The starting design was an 88-residue minibinder that laid the face of a beta sheet across a helix and neighbouring loops of its target, a glyoxalase/fosfomycin resistance/dioxygenase domain-containing protein from the Terrabacteria group.

Target sequence: MAFRFEAAFVTISAFNLEEITQFYRQFFQQEPIGAKPHSYVEFYVANLCLGIFRPHESSKEEFARVGKNPMSICLEVSDLDEAIARITALGYAPPGGVIHTPHGREVYAYDPEQNRLILHQSWS

Starting binder: KKLTINVPEDNGGLTLAKAEFTFGDYDASIRIFKVKVNNKPAYVVLINVTDKDTKESKLVSLKYGEDVDLDEIEKIALEIIEKIIKEN

Backbone model:
């Protein structure tokens, strides 16, 4: 029996759903496209659907962060310095420096739950 | 070294000022932004110092409230640049 993938999107967990929702509202400059009060919010930015959920109490250990997370959300931006300024104004200044890449420059930034956001600007 | 304030009024741009400098083996830049948070303005000073040979960069980004003195920001940013260069 064959199956097919019907849809794909990224989810992240957040124990303080309200705080991370306000962060992404302000960083993306948009309202969530979907929400279940106190349990789930959803954003659509560029071509990415990002879901954010609060873990059920019985799953708390499964989503507890231990060590460095290999996953990142990469966001291509038209002006890296403006993106840094916005995330800094929100209280989440990138802790590291600018990294030069083959295709541009980038920084590692972190949301309130310490999920890595790679903010990248291509050479024009 | 003088910051020039440019406010792109017709596109709602964030940048108030920028300046670029060269200090020996280092390139430095200062950009000042006005960013709206919860309908209140914040000012962000973005300082980048790059070693011309290694291409390693040090980034400092600082947030200030709406009552900041913009002329004082320039002095603070230059002091930070000097400290970064001196410590390398």
């Amino acid at each position: 029996m064959a199956f097919r993938f019907e849809a794909a999107f990224v989810t992240i967990s957040a124990f303080n759903l309200e705080e991370i929702t306000q962060f992404y509202r302000q960083f993306f400059q948009q309202e969530p496209i979907g929400a279940k009060p106190h349990s789930y919010v959803e954003f659509y930015v560029a071509n990415l659907c990002l879901g954010i959920f609060r873990p059920h109490e019985s799953s708390k250990e499964e989503f507890a962060r231990v060590g460095k997370n290999p996953m990142s959300i990469c966001l291509e931006v038209s002006d890296l310095d403006e993106a840094i300024a916005r995330i800094t104004a929100l209280g989440y200044a990138p802790p590291g420096g600018v990294i030069h890449t083959p295709h541009g420059r980038e920084v590692y930034a972190y949301d309130p739950e310490q999920n890595r956001l790679i903010l990248h600007q291509s050479w024009s | 070294k003088k910051l020039t304030i440019n406010v792109p009024e017709d596109n709602g741009g964030l940048t108030l000022a920028k300046a670029e400098f060269t200090f020996g083996d280092y390139d430095a830049s200062i950009r000042i932004f006005k960013v709206k948070v919860n309908n209140k303005p914040a000012y962000v000073v973005l300082i980048n110092v790059t070693d011309k040979d290694t291409k390693e960069s040090k980034l400092v980004s600082l947030k200030y409230g709406e009552d900041v003195d913009l002329d004082e920001i320039e002095k603070i940013a230059l002091e930070i640049i000097e400290k970064i260069i001196k410590e390398n």

On binder strand 2, Arg31 formed salt bridges with target Asp79 and Asp81, while Phe33, Val35 and Val37 followed the target helix from Asp81 to Leu90. Just beyond them, Asn38 hydrogen-bonded to target Gln26. Strand 3 set Val44 and Leu46 against that same helix, and strand 4 reached target Ile84, Thr88, Ala89 and Val98.

Every structure and binding effect here was computed, not measured. Each mutant was compared with its parent, the best design up to that point. Residues belong to the binder unless identified as the target's.

## Mutant 1

For p.Lys55Tyr/p.Ser57Met/p.Ser61Gly, the model expected binding to fall steeply. In the parent, these strand 4 residues all faced the target: Lys55 grazed its His100, Ser57 rested on its Val98, and Ser61 hydrogen-bonded to its Thr88. The mutant could not be placed reliably, so its contacts were unknown. Glycine lacks serine's hydroxyl and tends to destabilize strands, but no edit could be singled out.

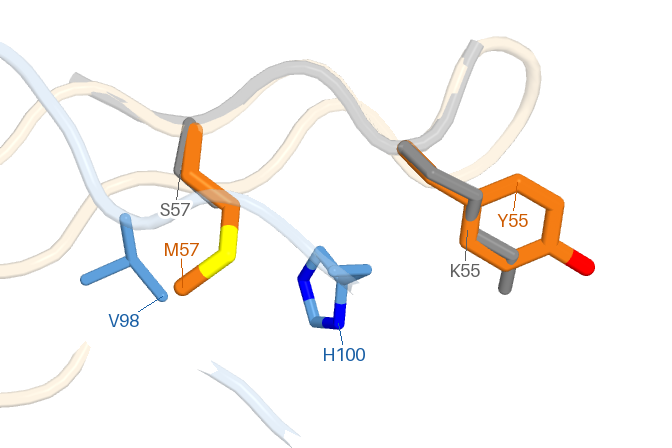
Edits p.Lys55Tyr/p.Ser57Met laid onto the parent's pose, with old side chains gray, new ones orange, and target Val98 and His100 blue. Each close-up shows one of several predicted models, with close polar atoms joined by dashes; the text follows the consensus of the predictions, so the two can differ.

## Mutant 2

With p.Lys63Val in place, the binder was predicted to outperform the parent, and the edit was carried forward. On strand 4, Lys63 had lain against target Ala89 and hydrogen-bonded to its backbone. Valine only brushed target Thr88, which Ser61 also released. These thinner contacts did not explain the gain, though valine's preference for strands may have helped.

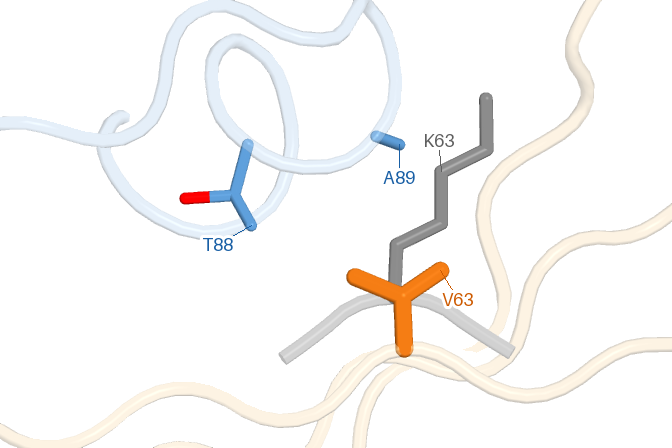
Edit p.Lys63Val beside target Thr88 and Ala89.

## Mutant 3

Computed for p.Ala17Met/p.Thr22Asp/p.Asn48Ile: weaker binding to the target. The parent was kept. On strand 3, Ile48 settled against target Val98, which asparagine had only skimmed. Positions 17 and 22, on strand 1, had no lasting target contact before or after. The cost may have arisen within the binder, since aspartate generally suits strands poorly.

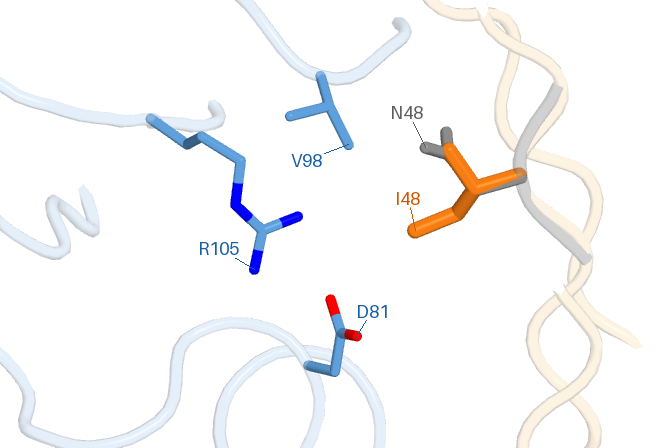
Edit p.Asn48Ile with target Asp81, Val98 and Arg105.

## Mutant 4

For the p.Arg31Ala/p.Ala42Arg/p.Val44Leu/p.Ser57Met mutant, the predicted strength of binding shrank sharply, and no trustworthy pose emerged. Alanine could not supply Arg31's salt bridges to target Asp79 and Asp81. The other edits enlarged side chains that had sat near target Ala89, along the target helix and against target Val98, respectively. Lost charge pairing and crowding were both plausible causes.

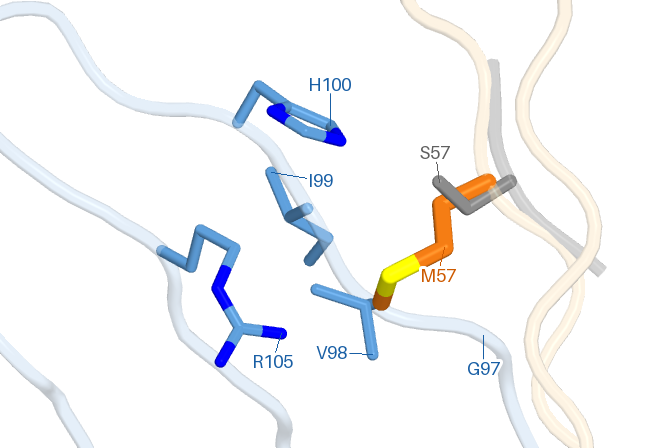
Edit p.Ser57Met laid onto the parent's pose, near target Gly97, Val98, Ile99 and His100.

## Mutant 5

The short version for p.Tyr43Lys: likely much worse binding, by prediction. Neither residue at this strand 3 position steadily touched the target, yet Val35 lost contact with target Ala85. Side chains alternate sides along a strand, so Tyr43 probably pointed away from the interface and supported the binder's fold, a job poorly suited to charged lysine.

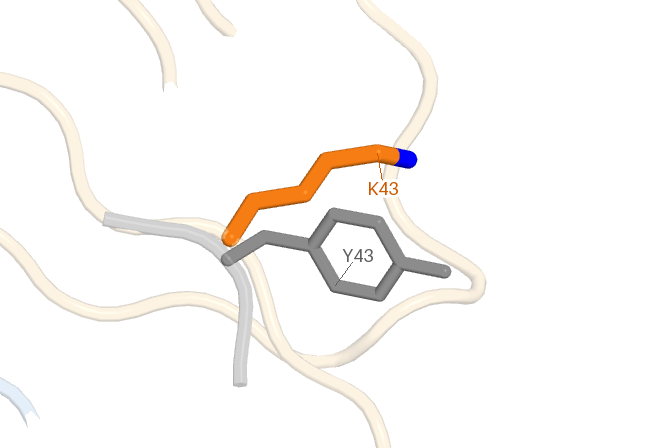
Edit p.Tyr43Lys, with no target residue near enough to draw.

## Mutant 6

As far as modelled binding went, p.Glu9Lys/p.Leu14Arg/p.Lys55Glu was strongly detrimental. Leu14, on strand 1, had grazed target Glu82, whereas arginine brought positive charge close to target Arg86. Glu55 retained little of lysine's contact with target His100, and Asn38 lost its hydrogen bond to target Gln26. Loop position 9 stayed off the interface. Repulsion in this particular pose may have contributed, but the edits were not separated.

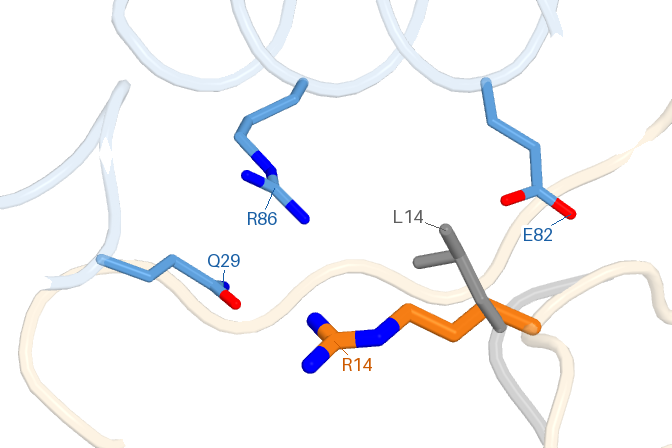
Edit p.Leu14Arg with target Gln29, Glu82 and Arg86.

## Mutant 7

For p.Gly13Asp/p.Asn48Ile/p.Ile73Leu, the model expected binding to rise, and this mutant became the parent. Where loop residue Gly13 had made no steady contact, aspartate formed a salt bridge with target Arg86, despite lying near the like-charged target Glu82. Ile48 again met target Val98, while helix position 73 remained outside the interface. Asn38 added a backbone hydrogen bond with target Gln26, and Val63 closed onto target Thr88. Both charge pairing and nonpolar contact could have helped.

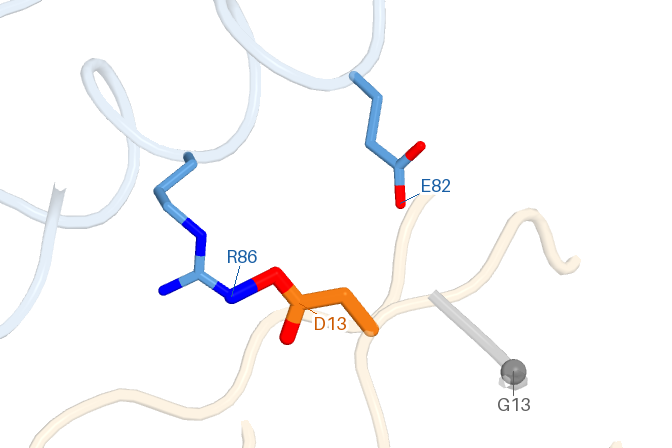
Edit p.Gly13Asp near target Glu82 and Arg86, with the old binder laid onto the new pose.

## Mutant 8

With p.Val37Ala/p.Val44Leu/p.Leu46Ile/p.Thr50Ala in place, the binder was predicted to underperform the parent badly. Val37, Val44 and Leu46 had together covered target Asp81, Ile84, Ala85, Ala89 and Leu90, while Thr50 just reached target His100. The mutant's placement was too uncertain to yield contacts. Even conservative edits alter size or branching, and several at once may have spoiled a close fit.

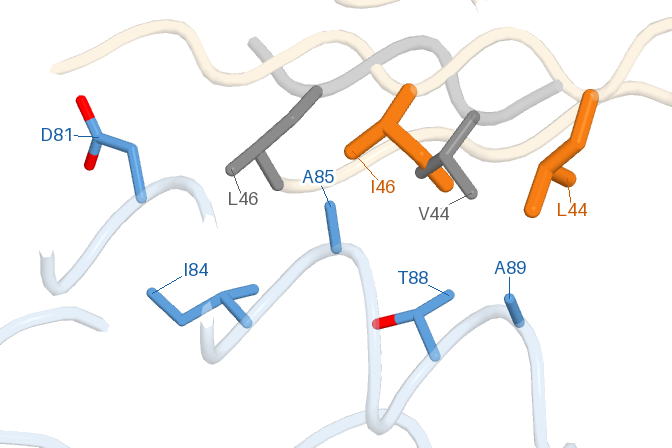
Edits p.Val44Leu/p.Leu46Ile with target Asp81, Ile84, Ala85, Thr88 and Ala89.

## Mutant 9

Computed for p.Leu14Phe/p.Lys36Gly/p.Asn38Gly/p.Leu59Phe: weaker binding. Phe14 stayed clear of the target. Gly36 made a backbone hydrogen bond with target Arg86, which lysine had only brushed, but Gly38 kept just the backbone bond to target Gln26. Phe59 traded leucine's contact with target Val98 for target Pro94. The missing asparagine amide and the flexibility of the glycines may have outweighed any gains.

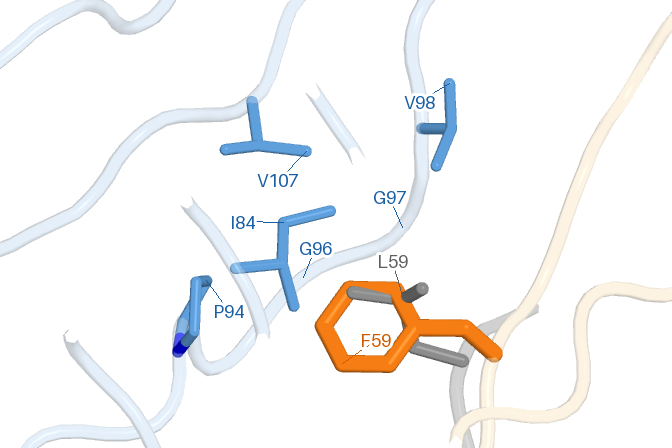
Edit p.Leu59Phe among target Ile84, Pro94, Gly97 and Val98.

## Mutant 10

For the p.Arg31Tyr mutant, the computed strength of binding shrank greatly. Tyrosine still lay against target Asp81 and hydrogen-bonded to it, but the salt bridges to target Asp79 and Asp81 were gone. Asn38 also lost a hydrogen bond to target Gln26. This lone edit suggested that the acidic patch needed a positive partner, for which a neutral hydroxyl was a poor substitute.

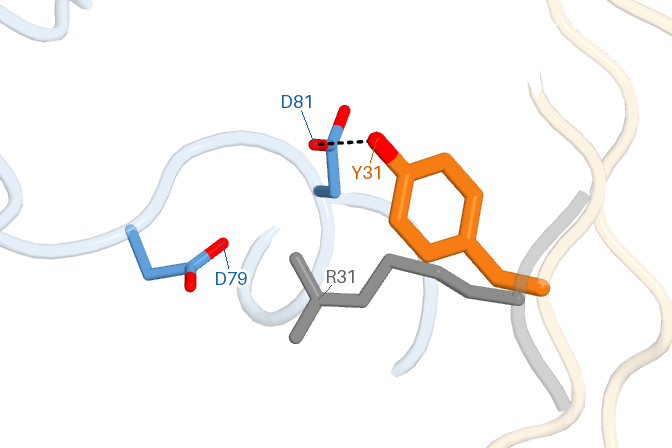
Edit p.Arg31Tyr beside target Asp79 and Asp81.

## Mutant 11

The short prediction for p.Asp13Gln/p.Lys36Tyr/p.Ser57Leu/p.Leu59Ser: likely worse binding. Gln13 replaced the salt bridge to target Arg86 with hydrogen bonding, and Tyr36 lost lysine's faint contacts. Leu57 extended from target Val98 to Ile99 and His100. Ser59 bonded to the backbone of target Val98 but gave up leucine's nonpolar contacts, and Ile48 left that valine too. New polar contacts, including a bridge from Arg31 to target Glu82, apparently did not repay the losses.

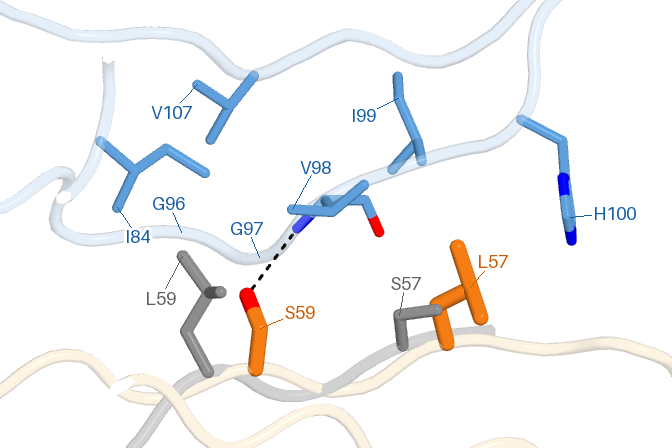
Edits p.Ser57Leu/p.Leu59Ser with target Ile84, Gly97, Val98, Ile99 and His100.

## Mutant 12

As far as predicted binding went, p.Phe33Ile/p.Asn38Leu/p.Leu46Met/p.Leu59Met was detrimental. Ile33 and Met46 kept their predecessors' partners. Leu38 leaned on target Gln26 without a side-chain hydrogen bond, and Met59 shifted from target Gly97 and Val98 to Pro94. Although Thr15 and Arg31 gained links to target Glu82, Val35 and Val44 both left target Ala89, suggesting a poorer seat on the helix.

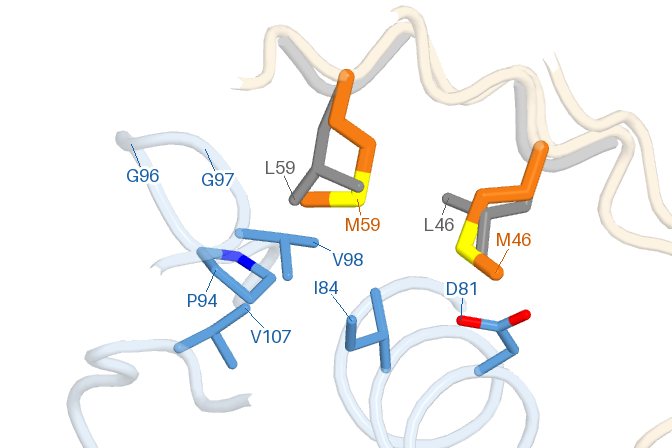
Edits p.Leu46Met/p.Leu59Met with target Asp81, Ile84, Pro94, Gly97 and Val98.

## Mutant 13

For p.Phe33Glu/p.Val35Gln/p.Lys55Gln, the model expected binding to fall a long way. Phe33 had covered target Asp81, Glu82 and Ala85; glutamate retained only the alanine and put negative charge beside target Glu82. Gln35 kept valine's partners but brought a polar amide against target alanines, while Gln55 loosened from target His100. Asp13 also lost its salt bridge. Repulsion and the cost of burying polar groups were likely contributors.

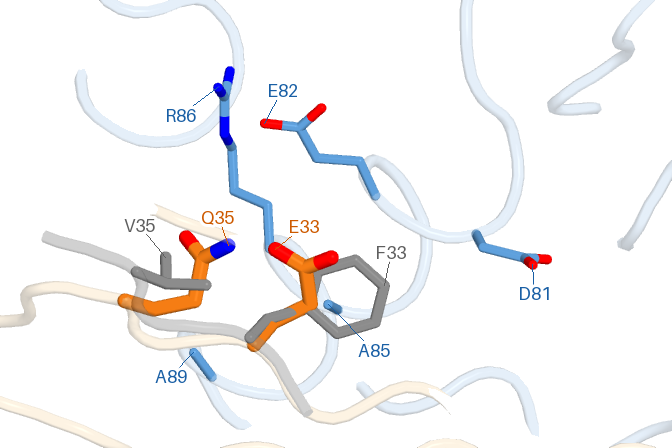
Edits p.Phe33Glu/p.Val35Gln with target Asp81, Glu82, Ala85, Arg86 and Ala89.

## Mutant 14

With p.Phe33Trp/p.Val35Ile/p.Val37Gln/p.Val44Ala in place, the binder underperformed the parent in the model. Trp33 kept phenylalanine's contacts and added a hydrogen bond to target Glu82. However, Ile35 lost target Arg86 and Ala89, Gln37 exchanged target Leu90 for a bond to the backbone of target Ala89, and Ala44 scarcely reached the helix. Asp13's salt bridge also broke. As a set, the original valines seemed to fit better.

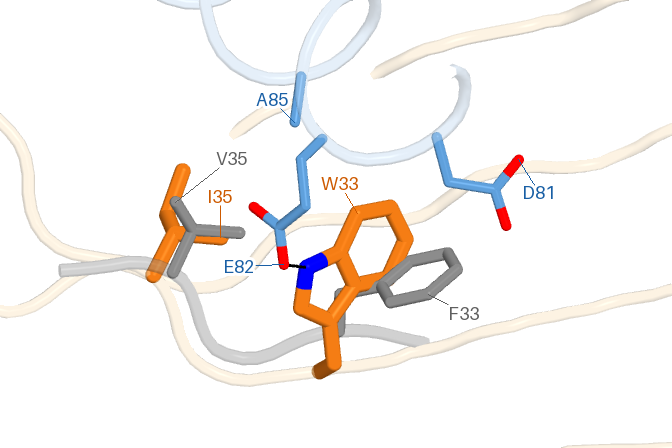
Edits p.Phe33Trp/p.Val35Ile near target Asp81, Glu82 and Ala85, with the old binder laid onto the new pose.

## Mutant 15

Computed for p.Ala19Leu/p.Tyr43Lys/p.Ser61Thr: weaker binding to the target. Positions 19 and 43 remained off the interface, and Thr61, like serine, made only glancing contacts around target Thr88. Ser57 gained a backbone bond with target Val98, but Asn38 lost its hydrogen bonding to target Gln26. Lys43 was the leading suspect, having been harmful alone.

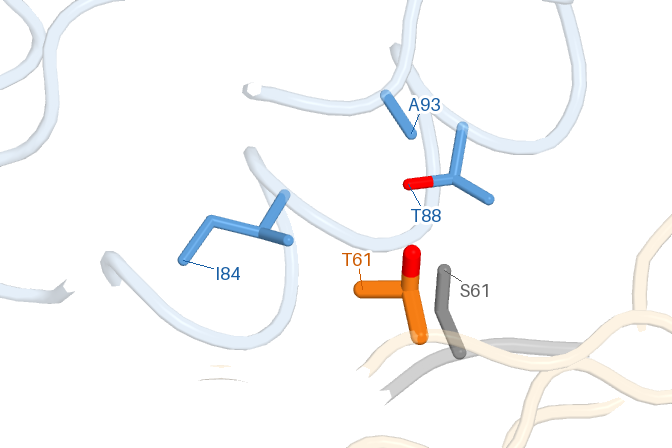
Edit p.Ser61Thr beside target Ile84, Thr88 and Ala93.

## Mutant 16

For the p.Ser29Glu mutant, the predicted strength of binding persisted at about the parent's level, and the edit was not kept. Ser29, on strand 2, had no stable target contact, while glutamate approached the like-charged target Asp81. Solvent may have screened the repulsion, or new contacts from Leu59 to target Pro94 and Ser61 to target Thr88 may have offset it.

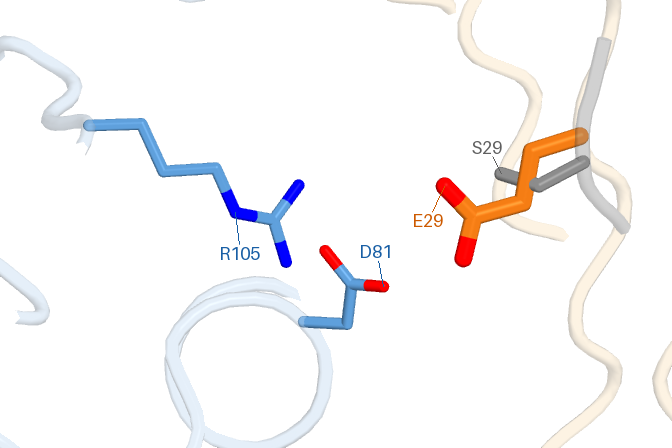
Edit p.Ser29Glu with target Asp81 and Arg105.

## Mutant 17

The short prediction for p.Leu14Arg/p.Lys34Leu/p.Ala42Val/p.Ser61Thr: likely better binding. All four edits passed into the new parent. Val42 and Thr61 turned glancing contacts into close ones with target Ala89 and Thr88, respectively; positions 14 and 34 had no steady partners before or after. Arg31 gained a salt bridge to target Glu82 and Ser57 paired backbones with target Val98, although Val63 left target Thr88 and Asn38 lost its backbone bond.

Slightly larger, beta-branched side chains plausibly filled gaps while suiting the sheet. Still, no edit was isolated, and Arg14 and Thr61 had each appeared in a losing mutant, so context probably mattered.

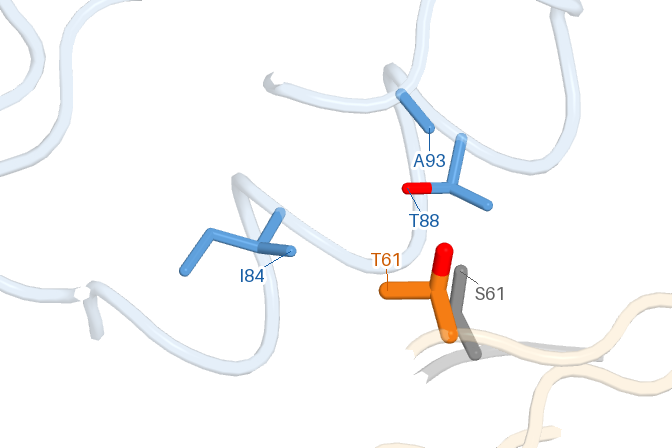
Edit p.Ser61Thr with target Ile84, Thr88 and Ala93.

## Mutant 18

As far as computed binding went, p.Leu59Ile was roughly neutral, and leucine stayed. Isoleucine retained target Gly97 and exchanged target Ile84 for Val98, while Asp13 lost its salt bridge to target Arg86. One nonpolar contact apparently stood in for another, and that bridge seemed dispensable here.

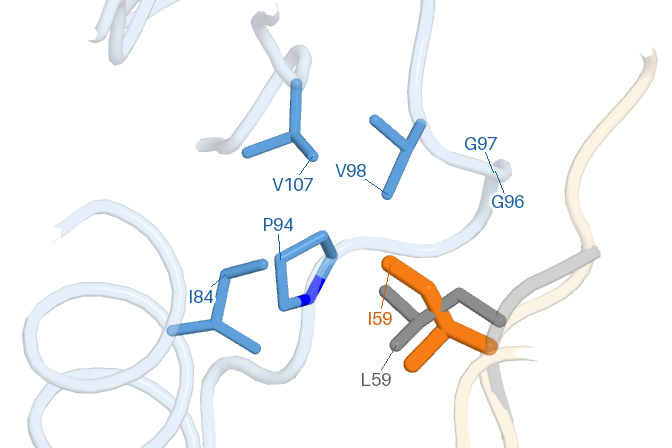
Edit p.Leu59Ile among target Ile84, Pro94, Gly97 and Val98.

## Mutant 19

For p.Leu46Arg, the model expected binding to fall sharply, so the parent stood. Leucine had rested against target Asp81 and Ile84. Arginine formed a salt bridge with the aspartate but abandoned the isoleucine and came near the positive target Arg105. The bridge presumably could not pay for lost nonpolar contact, repulsion and a partly buried charge.

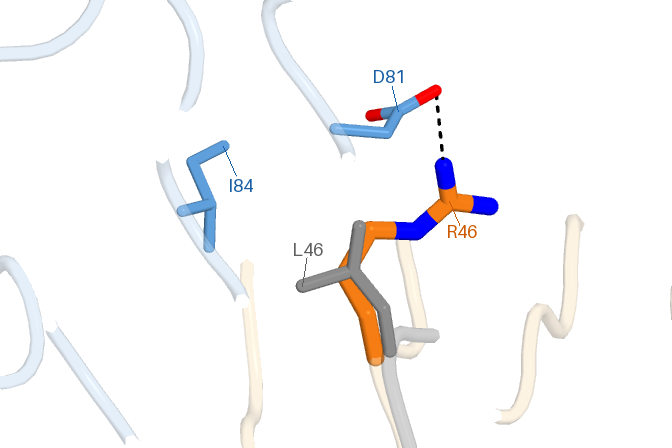
Edit p.Leu46Arg beside target Asp81 and Ile84.

## The final design and the target's preferences

The best design overall was mutant 17, predicted to bind far better than the start, with a confidently modelled interface. It carried p.Gly13Asp/p.Leu14Arg/p.Lys34Leu/p.Ala42Val/p.Asn48Ile/p.Ser61Thr/p.Lys63Val/p.Ile73Leu.

Final binder: KKLTINVPEDNGDRTLAKAEFTFGDYDASIRIFLVKVNNKPVYVVLIIVTDKDTKESKLVTLVYGEDVDLDELEKIALEIIEKIIKEN

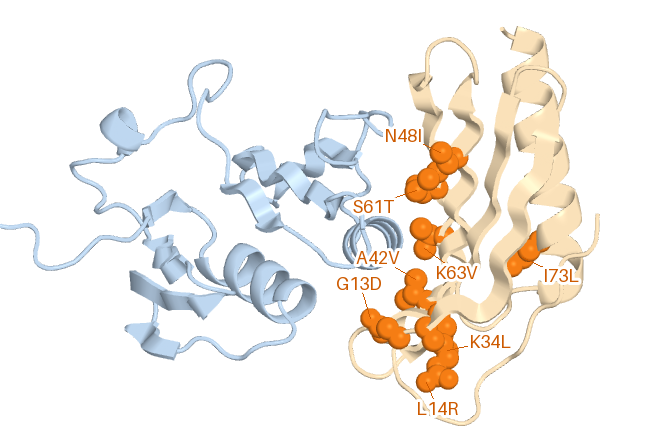
The whole final complex, with the target pale blue, the binder pale orange, and side chains that differ from the start as orange spheres.

The predictions favored a closely fitted, mostly nonpolar sheet over the target helix: aromatic Phe33 across target Asp81, Glu82 and Ala85, compact valines at 35, 37, 42 and 44 around target Ala89, and Thr61 against target Thr88. Aliphatic side chains at 46, 48 and 59 covered target Ile84, Gly97 and Val98. Around this core, they favored positive Arg31 at the target's acidic patch, Asn38 bonded to target Gln26, small Ser57 beside target Val98 and His100, and, less certainly, Asp13 opposite target Arg86.

Single edits gave the firmest guidance: the predictions favored keeping Arg31, Leu46 and the noncontacting Tyr43, and preferred valine to lysine at 63. Combined edits argued more tentatively against negative charge at 33, leucine at 44, methionine at 57 and glycine within the strands. Added hydrogen bonds or salt bridges generally did not improve predicted binding when they came at the expense of the nonpolar fit.